# Refining a nanobody against an HPr family protein

The target is an HPr family phosphocarrier protein from a Planctomycetales bacterium. The site lies mainly on helices, where hydrophobic side chains sit among charged ones, and includes nearby loops. The binder is a 118-residue nanobody, numbered sequentially rather than by an antibody scheme. All structures and outcomes here come from computation, and no affinity was measured.

Target sequence: MASKSGSRIVTVTNPEGLHLRPANALASLAKDFSSAVQVSHRGETVDGKSIMSLATLGAGQGVRLTIFATGEDAEEALDAIEALFADGFGENHDQTQETNQTQVGNDP

Starting nanobody: EVQLVESGGGLVQPGGSLRLSCTASGMILRILMMGWYRQAPGNQRELAATITTNGKITYADSVKGRFTISRDKNTVYLQMNSLKPEDTAVYYCHLIAYPSLYDVKAYWGQGTQVTVSS

The predicted pose of the binder on its target:
Amino acid sequence: MASKSGSRIVTVTNPEGLHLRPANALASLAKDFSSAVQVSHRGETVDGKSIMSLATLGAGQGVRLTIFATGEDAEEALDAIEALFADGFGENHDQTQETNQTQVGNDP
Amino acid sequence: EVQLVESGGGLVQPGGSLRLSCTASGMILRILMMGWYRQAPGNQRELAATITTNGKITYADSVKGRFTISRDKNTVYLQMNSLKPEDTAVYYCHLIAYPSLYDVKAYWGQGTQVTVSS
Repeated sequence: MASKSGSRIVTVTNPEGLHLRPANALASLAKDFSSAVQVSHRGETVDGKSIMSLATLGAGQGVRLTIFATGEDAEEALDAIEALFADGFGENHDQTQETNQTQVGNDP
Repeated sequence: EVQLVESGGGLVQPGGSLRLSCTASGMILRILMMGWYRQAPGNQRELAATITTNGKITYADSVKGRFTISRDKNTVYLQMNSLKPEDTAVYYCHLIAYPSLYDVKAYWGQGTQVTVSS
């Protein structure tokens, strides 16, 4: 049985781009799928399951990337990753500040 | 931990209807997408329908006009009308969610059997 393959074009929509935190989100999601996942920008292709490789693309807001997936669950992986980019990695609002700031300052 | 609980499958005659439901529970910061995938014997798993947190809905061509996906908070539904024998499959609930910020994961239900036959 031949493995499935496919690709999707996605856009980086979050203001700060594909820095280490969104790269972690993308790599973490990609690792839940057995398919190989690759991300390409201007012909440079990196491993979609490697946080550091993703961060080195330096993809800023507005950049279009091509996501490739190969494996039995390739379509599922592409669907999930497309939704993650469309969501902007959860960065479009205030929930990112929930962590730790108030907790450190004034508690006994 | 996140859990998905599916219900609504069963045996139905051609032309009949079923409604699947799936509720996500556990420590979920934010749901990104919920949906239904299906797998018939001997085939690869394929999309049936998805709905994103923004309300964007995607259907497989094979089910357009017959299936309707909807979501109410942590529960996703699939209304399946005009069922055909080729709709026979195990239907899996699928969730993409943030259990915590910047930690995005995919989750699958155990599957519920839908059988369309005379």

In the starting model, the nanobody's CDR1 lay near target residues A80, A83 and D87, its CDR3 reached target R21, L29, D32 and F89, and its framework met target E76. Each step mutated the parent, meaning the best design so far, and was compared with it.

## 1. V104Y

V104Y in CDR3 decreased predicted affinity. The valine had rested against target L29, whereas tyrosine met target A25 and L84. The binder shifted, and its Y98 lost hydrogen bonds to target D87 and the G90 backbone, suggesting that the ring fitted only at a neighbour's expense.

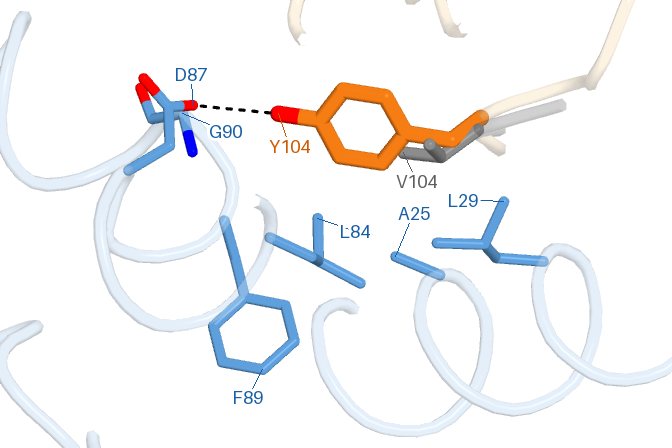
V104Y near target A25, L29 and L84, with the old side chain gray, the new one orange and target residues blue. Only one of the repeated predictions is pictured each time, with dashes for its possible hydrogen bonds; a bond that most other predictions lack is treated as absent in the text.

## 2. Y98V

Y98V in CDR3 was predicted to be deleterious. Tyrosine had packed against target L84, F89 and G90 while hydrogen bonding to D87 and the G90 backbone. Valine kept no stable contact, probably because it is too short and has no polar group. Binder A106 also lost its backbone hydrogen bond to target D32.

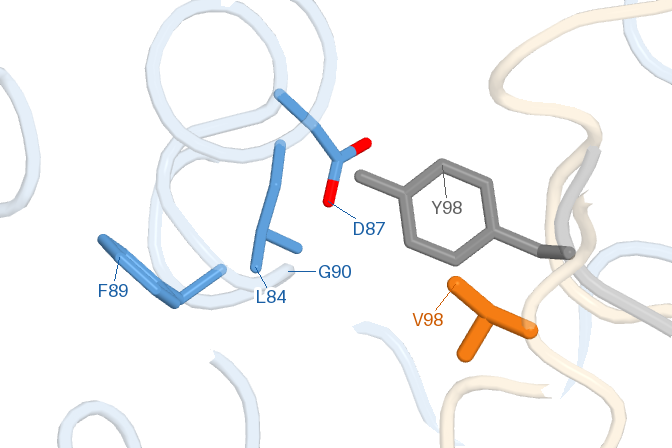
Y98V beside target L84, D87, F89 and G90.

## 3. L32Y

With L32Y in CDR1, predicted affinity fell sharply. Leucine had nestled against target A83, L84 and D87, but the variant could not be placed reliably. A large ring may not fit so close to the helix.

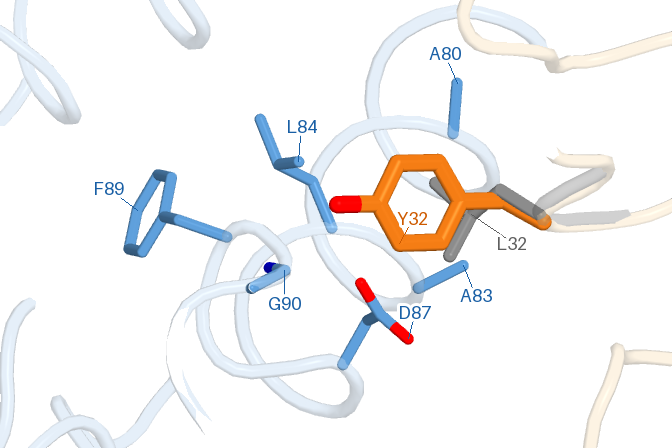
L32Y, overlaid on the parent's pose, near target A83, L84 and D87.

## 4. T52Y and T53S

The CDR2 pair T52Y and T53S increased predicted affinity. T52 had made no lasting contact, while tyrosine covered target D79, A80 and A83. Residue 53 remained marginal, with serine grazing target A83, D87 and N100. As the binder shifted, its L32 traded target L84 and D87 for L29.

Small alanines leave room for a ring to lie against a helix, which could explain the gain, although neither mutation was tested alone. Both entered the parent.

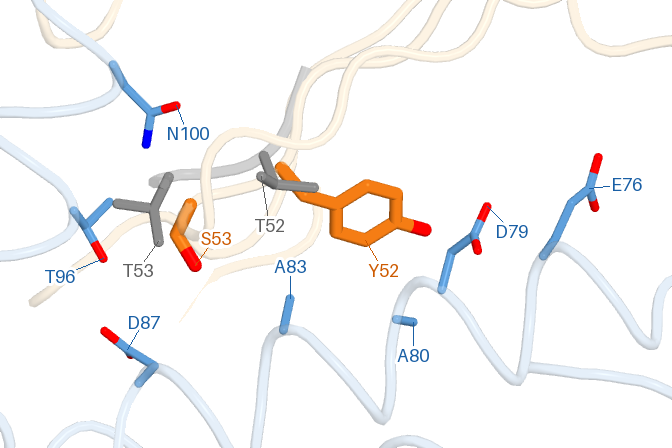
T52Y and T53S near target D79, A80, A83 and D87, with the old binder overlaid on the new pose.

## 5. D103R

D103R in CDR3 was predicted to be neutral. Aspartate had no persistent partner, and arginine only brushed target S28. The reversed charge found no salt bridge, and the mutation was not kept.

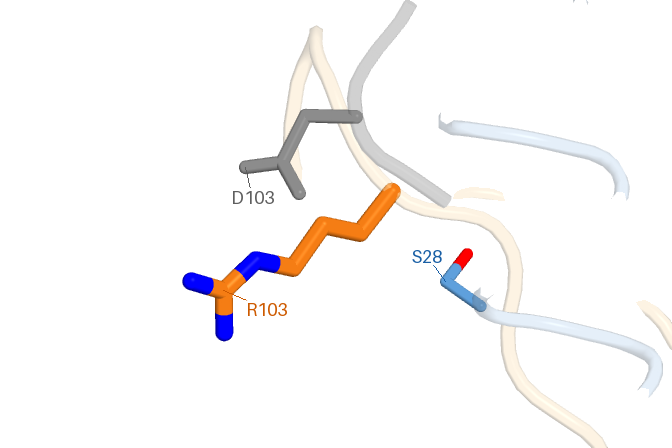
D103R beside target S28.

## 6. L32F and Y98K

Predicted affinity decreased with L32F and Y98K. The binder adopted a different pose, in which F32 met target L84, D87 and F89 rather than leucine's partners, L29 and A83. K98 retained neither the tyrosine's packing nor its hydrogen bond to target D87. Either mutation could have contributed.

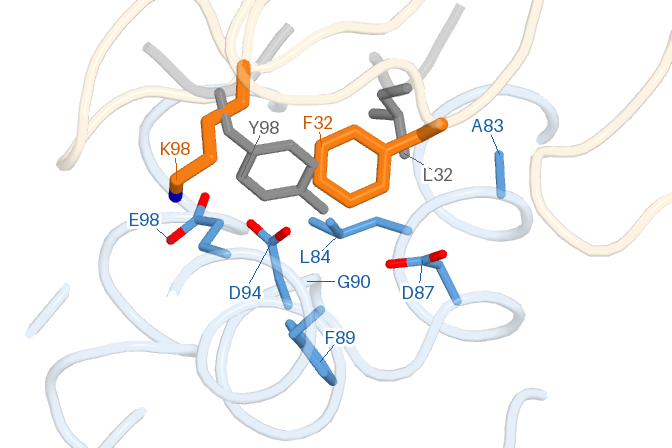
L32F and Y98K among target A83, L84, D87 and F89.

## 7. Y102W

Y102W in CDR3 lowered predicted affinity. Tyrosine had contacted target R21, P22, F89 and E91, with a hydrogen bond to E91. Tryptophan instead lay against target L20, R21 and N24, bonding to N24 through its backbone. Other contacts rearranged too, and in this parent the new set apparently did not compensate for the old.

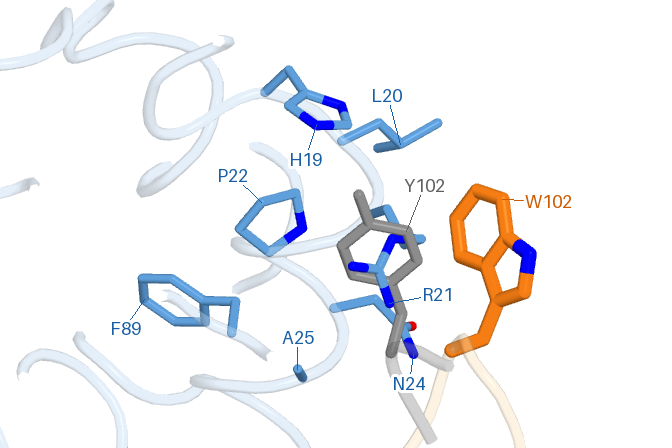
Y102W near target L20, R21, P22 and N24.

## 8. L32R and I96A

Together, L32R and the CDR3 mutation I96A were predicted to be strongly deleterious, leaving no dependable model of the complex. Both original residues had touched target L29, and binder L32 also met target A83. A bulky charge beside thinned hydrophobic packing plausibly suited this patch poorly, but the effects could not be separated.

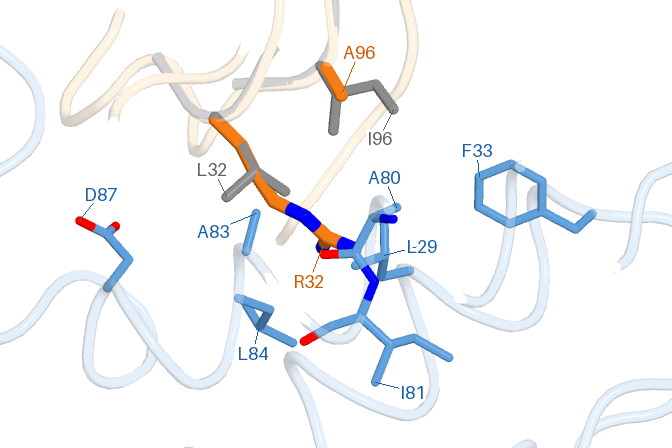
L32R and I96A, overlaid on the parent's pose, near target L29, A80 and A83.

## 9. R30M and Y98H

Predicted affinity was essentially unchanged by R30M in CDR1 with Y98H. Methionine replaced arginine's salt bridge to target D87 with packing against D87 and H93. Histidine lost target L84 but preserved tyrosine's hydrogen bond to D87 and its contacts with F89 and G90. Another hydrogen-bonding ring thus seemed an adequate substitute. The parent was retained.

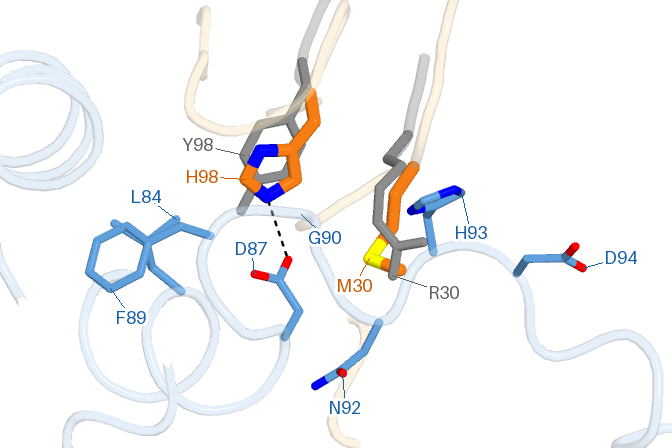
R30M and Y98H near target D87, F89, G90 and H93.

## 10. L32Q and Y98T

L32Q with Y98T caused a large decrease in predicted affinity, and the binder's placement became uncertain. Glutamine put a polar group where leucine had met target L29 and A83, while threonine removed the ring beside target L84 and F89. Disturbing both neighbouring patches may have been too much.

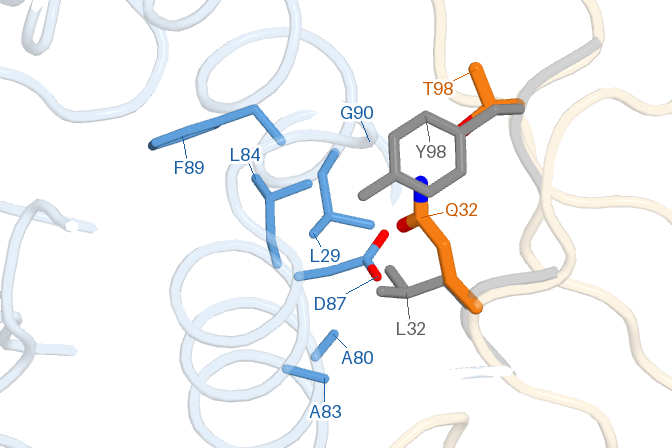
L32Q and Y98T, overlaid on the parent's pose, near target L29, A83, D87 and F89.

## 11. R30N and G55D

R30N combined with G55D in CDR2 was neutral in the prediction and was not kept. Asparagine gave up the salt bridge to target D87 but hydrogen bonded to target H93. Glycine had grazed target Q103, and aspartate had no regular partner. As in step 9, the salt bridge appeared replaceable.

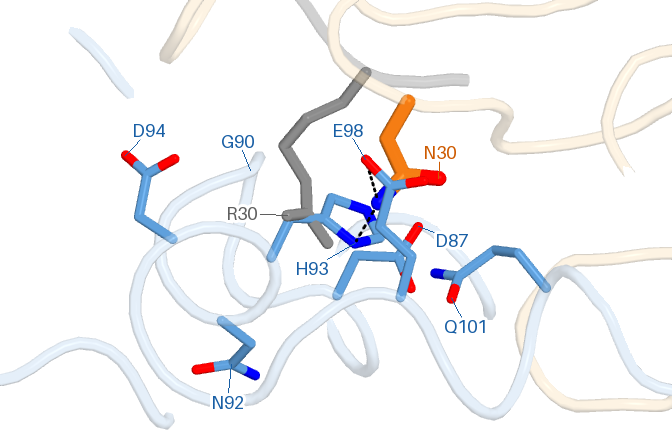
R30N near target D87 and H93.

## 12. Y59N and Y98N

Predicted affinity dropped steeply with Y59N in CDR2 and Y98N, and no credible pose emerged. Binder Y59 had only skimmed the target's tail at G105, N106 and D107, whereas Y98 had engaged target L84, D87, F89 and G90. Losing the latter ring was the likelier cause, though this pair did not isolate it.

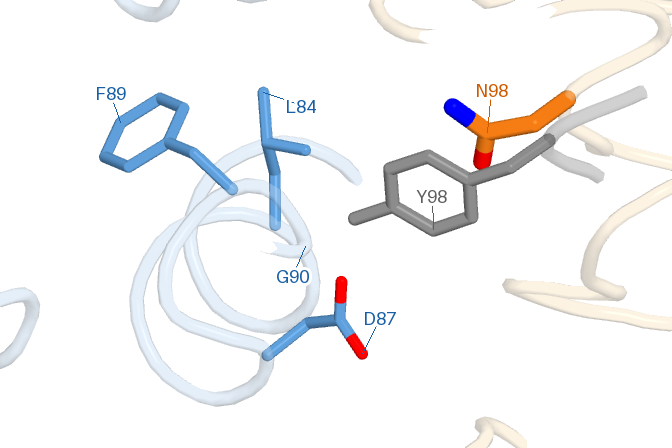
Y98N beside target L84, D87, F89 and G90.

## 13. R30N and Y98D

The combination of R30N and Y98D was predicted to be highly deleterious. Both original residues had bonded to target D87, and the variant could not be positioned with confidence. Since R30N was tolerated in step 11, suspicion fell on Y98D, which removed the ring and could bring a negative charge close to that target aspartate.

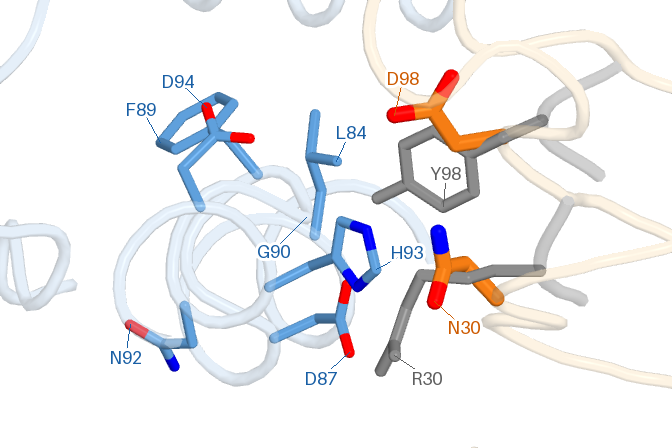
Y98D and R30N near target D87, F89 and H93.

## 14. I57S and I96S

I57S in CDR2 with I96S left predicted affinity about the same, so the parent stood. S57 lost isoleucine's contact with target G105, and S96 exchanged packing on target L29 for a glancing contact with D32. Binder L32 and M33 gained contacts with target L84 and A80, respectively, perhaps offsetting those losses.

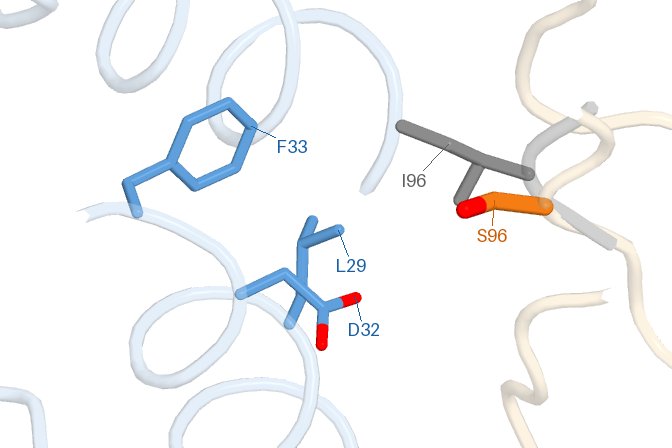
I96S near target L29, D32 and F33.

## 15. G55V

G55V reduced predicted affinity. Glycine had scarcely reached target Q103, and valine found no stable partner, so direct contacts explained little. The pose shifted, possibly because a branched side chain strained the loop in a way that aspartate had not in step 11.

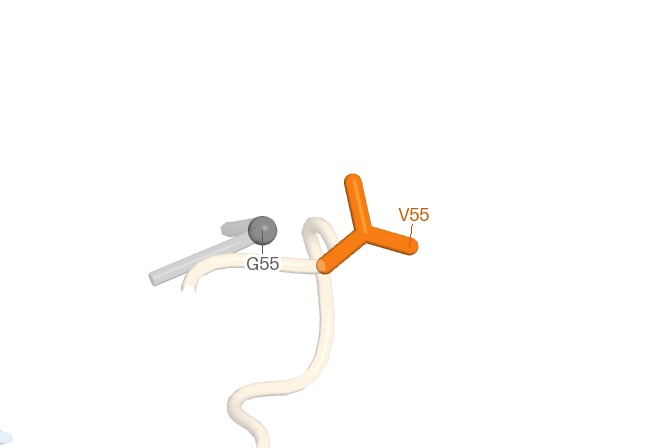
G55V, with the old binder overlaid on the new pose and no target residue close enough to draw.

## 16. L32A

L32A was predicted to be beneficial and joined the parent. Leucine had touched target L29 and A83, while alanine sat against target D87. Binder M33 gained target A83, and framework Y37 formed a hydrogen bond to target D79, although binder Y52 left D79 and A80.

The small side chain probably let the nanobody settle differently along the helix. That reading fits the lower predicted affinity of every variant with tyrosine, phenylalanine, arginine or glutamine here, though only tyrosine was tested alone.

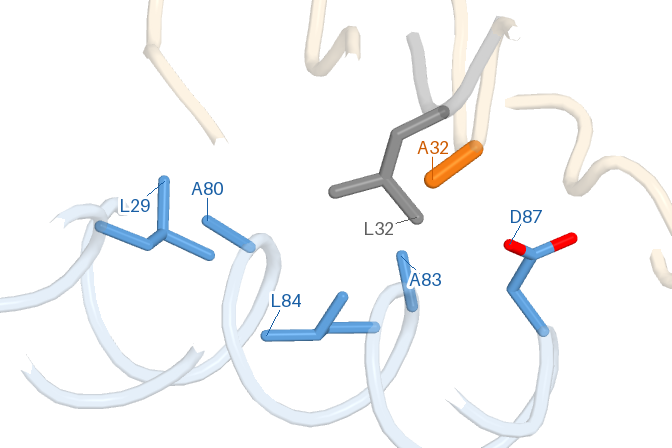
L32A near target L29, A83 and D87.

## 17. Y102W and D103R

Predicted affinity increased with Y102W and D103R, and both were carried forward. In this parent, Y102 had bonded to target R21 and N24. Tryptophan packed against target L20, R21 and N24 and made a backbone-to-backbone hydrogen bond with A25. Arginine replaced aspartate's hydrogen bond to target S28 with packing. Nearby, binder L101 gained a backbone hydrogen bond to target R21, and binder K105 formed a salt bridge with target D32.

Separately, these mutations had been predicted deleterious and neutral in steps 7 and 5. The difference could reflect cooperation between them, the newly acquired L32A, or both.

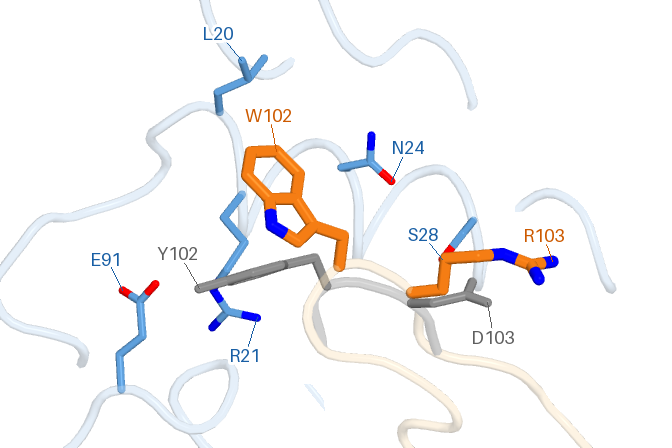
Y102W and D103R near target L20, R21, N24 and S28.

## 18. W102N and A106W

The CDR3 mutations W102N and A106W greatly decreased predicted affinity. Asparagine kept the backbone bond to target A25 but lost the packing on L20, R21 and N24. W106 preserved alanine's contacts with target D32 and F33 and added E76, yet binder W108 lost target E76 and binder K56 lost its salt bridge to target E82. Removing one ring, crowding in another, or both may have been responsible.

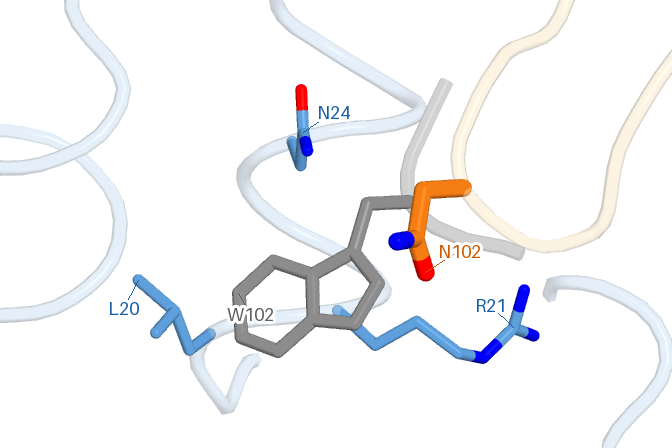
W102N beside target L20, R21 and N24.

## The resulting design

The best design came from step 17 and carried L32A, T52Y, T53S, Y102W and D103R. Its predicted affinity was far higher than that of the starting nanobody, and its interface was modelled with confidence.

Final nanobody: EVQLVESGGGLVQPGGSLRLSCTASGMILRIAMMGWYRQAPGNQRELAATIYSNGKITYADSVKGRFTISRDKNTVYLQMNSLKPEDTAVYYCHLIAYPSLWRVKAYWGQGTQVTVSS

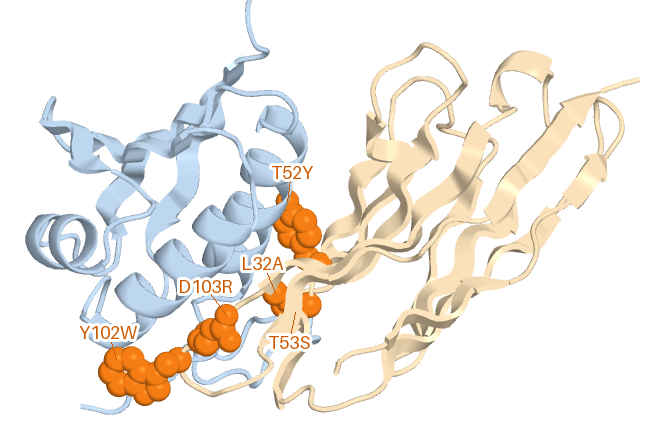
The final complex, with the target pale blue, the binder pale orange and side chains that differ from the start as orange spheres.

## What the predictions favor

The predictions favored a hydrogen-bonding ring at binder position 98, placed against target F89 and within reach of D87. Tyrosine served, and histidine was tolerated alongside R30M. They also favored a small side chain at binder position 32 beside target D87, and a compact hydrophobic one at 104 against target A25, L29 and L84.

Around that centre, binder Y52 covered target E82, A83 and A86, and binder W102 covered target L20, R21 and N24. Both rings arrived in pairs, with S53 and R103 respectively, and tryptophan's predicted benefit depended on context. Polar contacts completed the model: binder Y37 with target D79, S53 with D87, K56 with E82, and K105 and the A106 backbone with D32. Binder positions 30, 57 and 96 appeared more forgiving in the combinations tried.

The predictions argued against large residues at binder position 32, nonaromatic ones at 98, tyrosine at 104, valine at 55, and trading the ring at 102 for one at 106.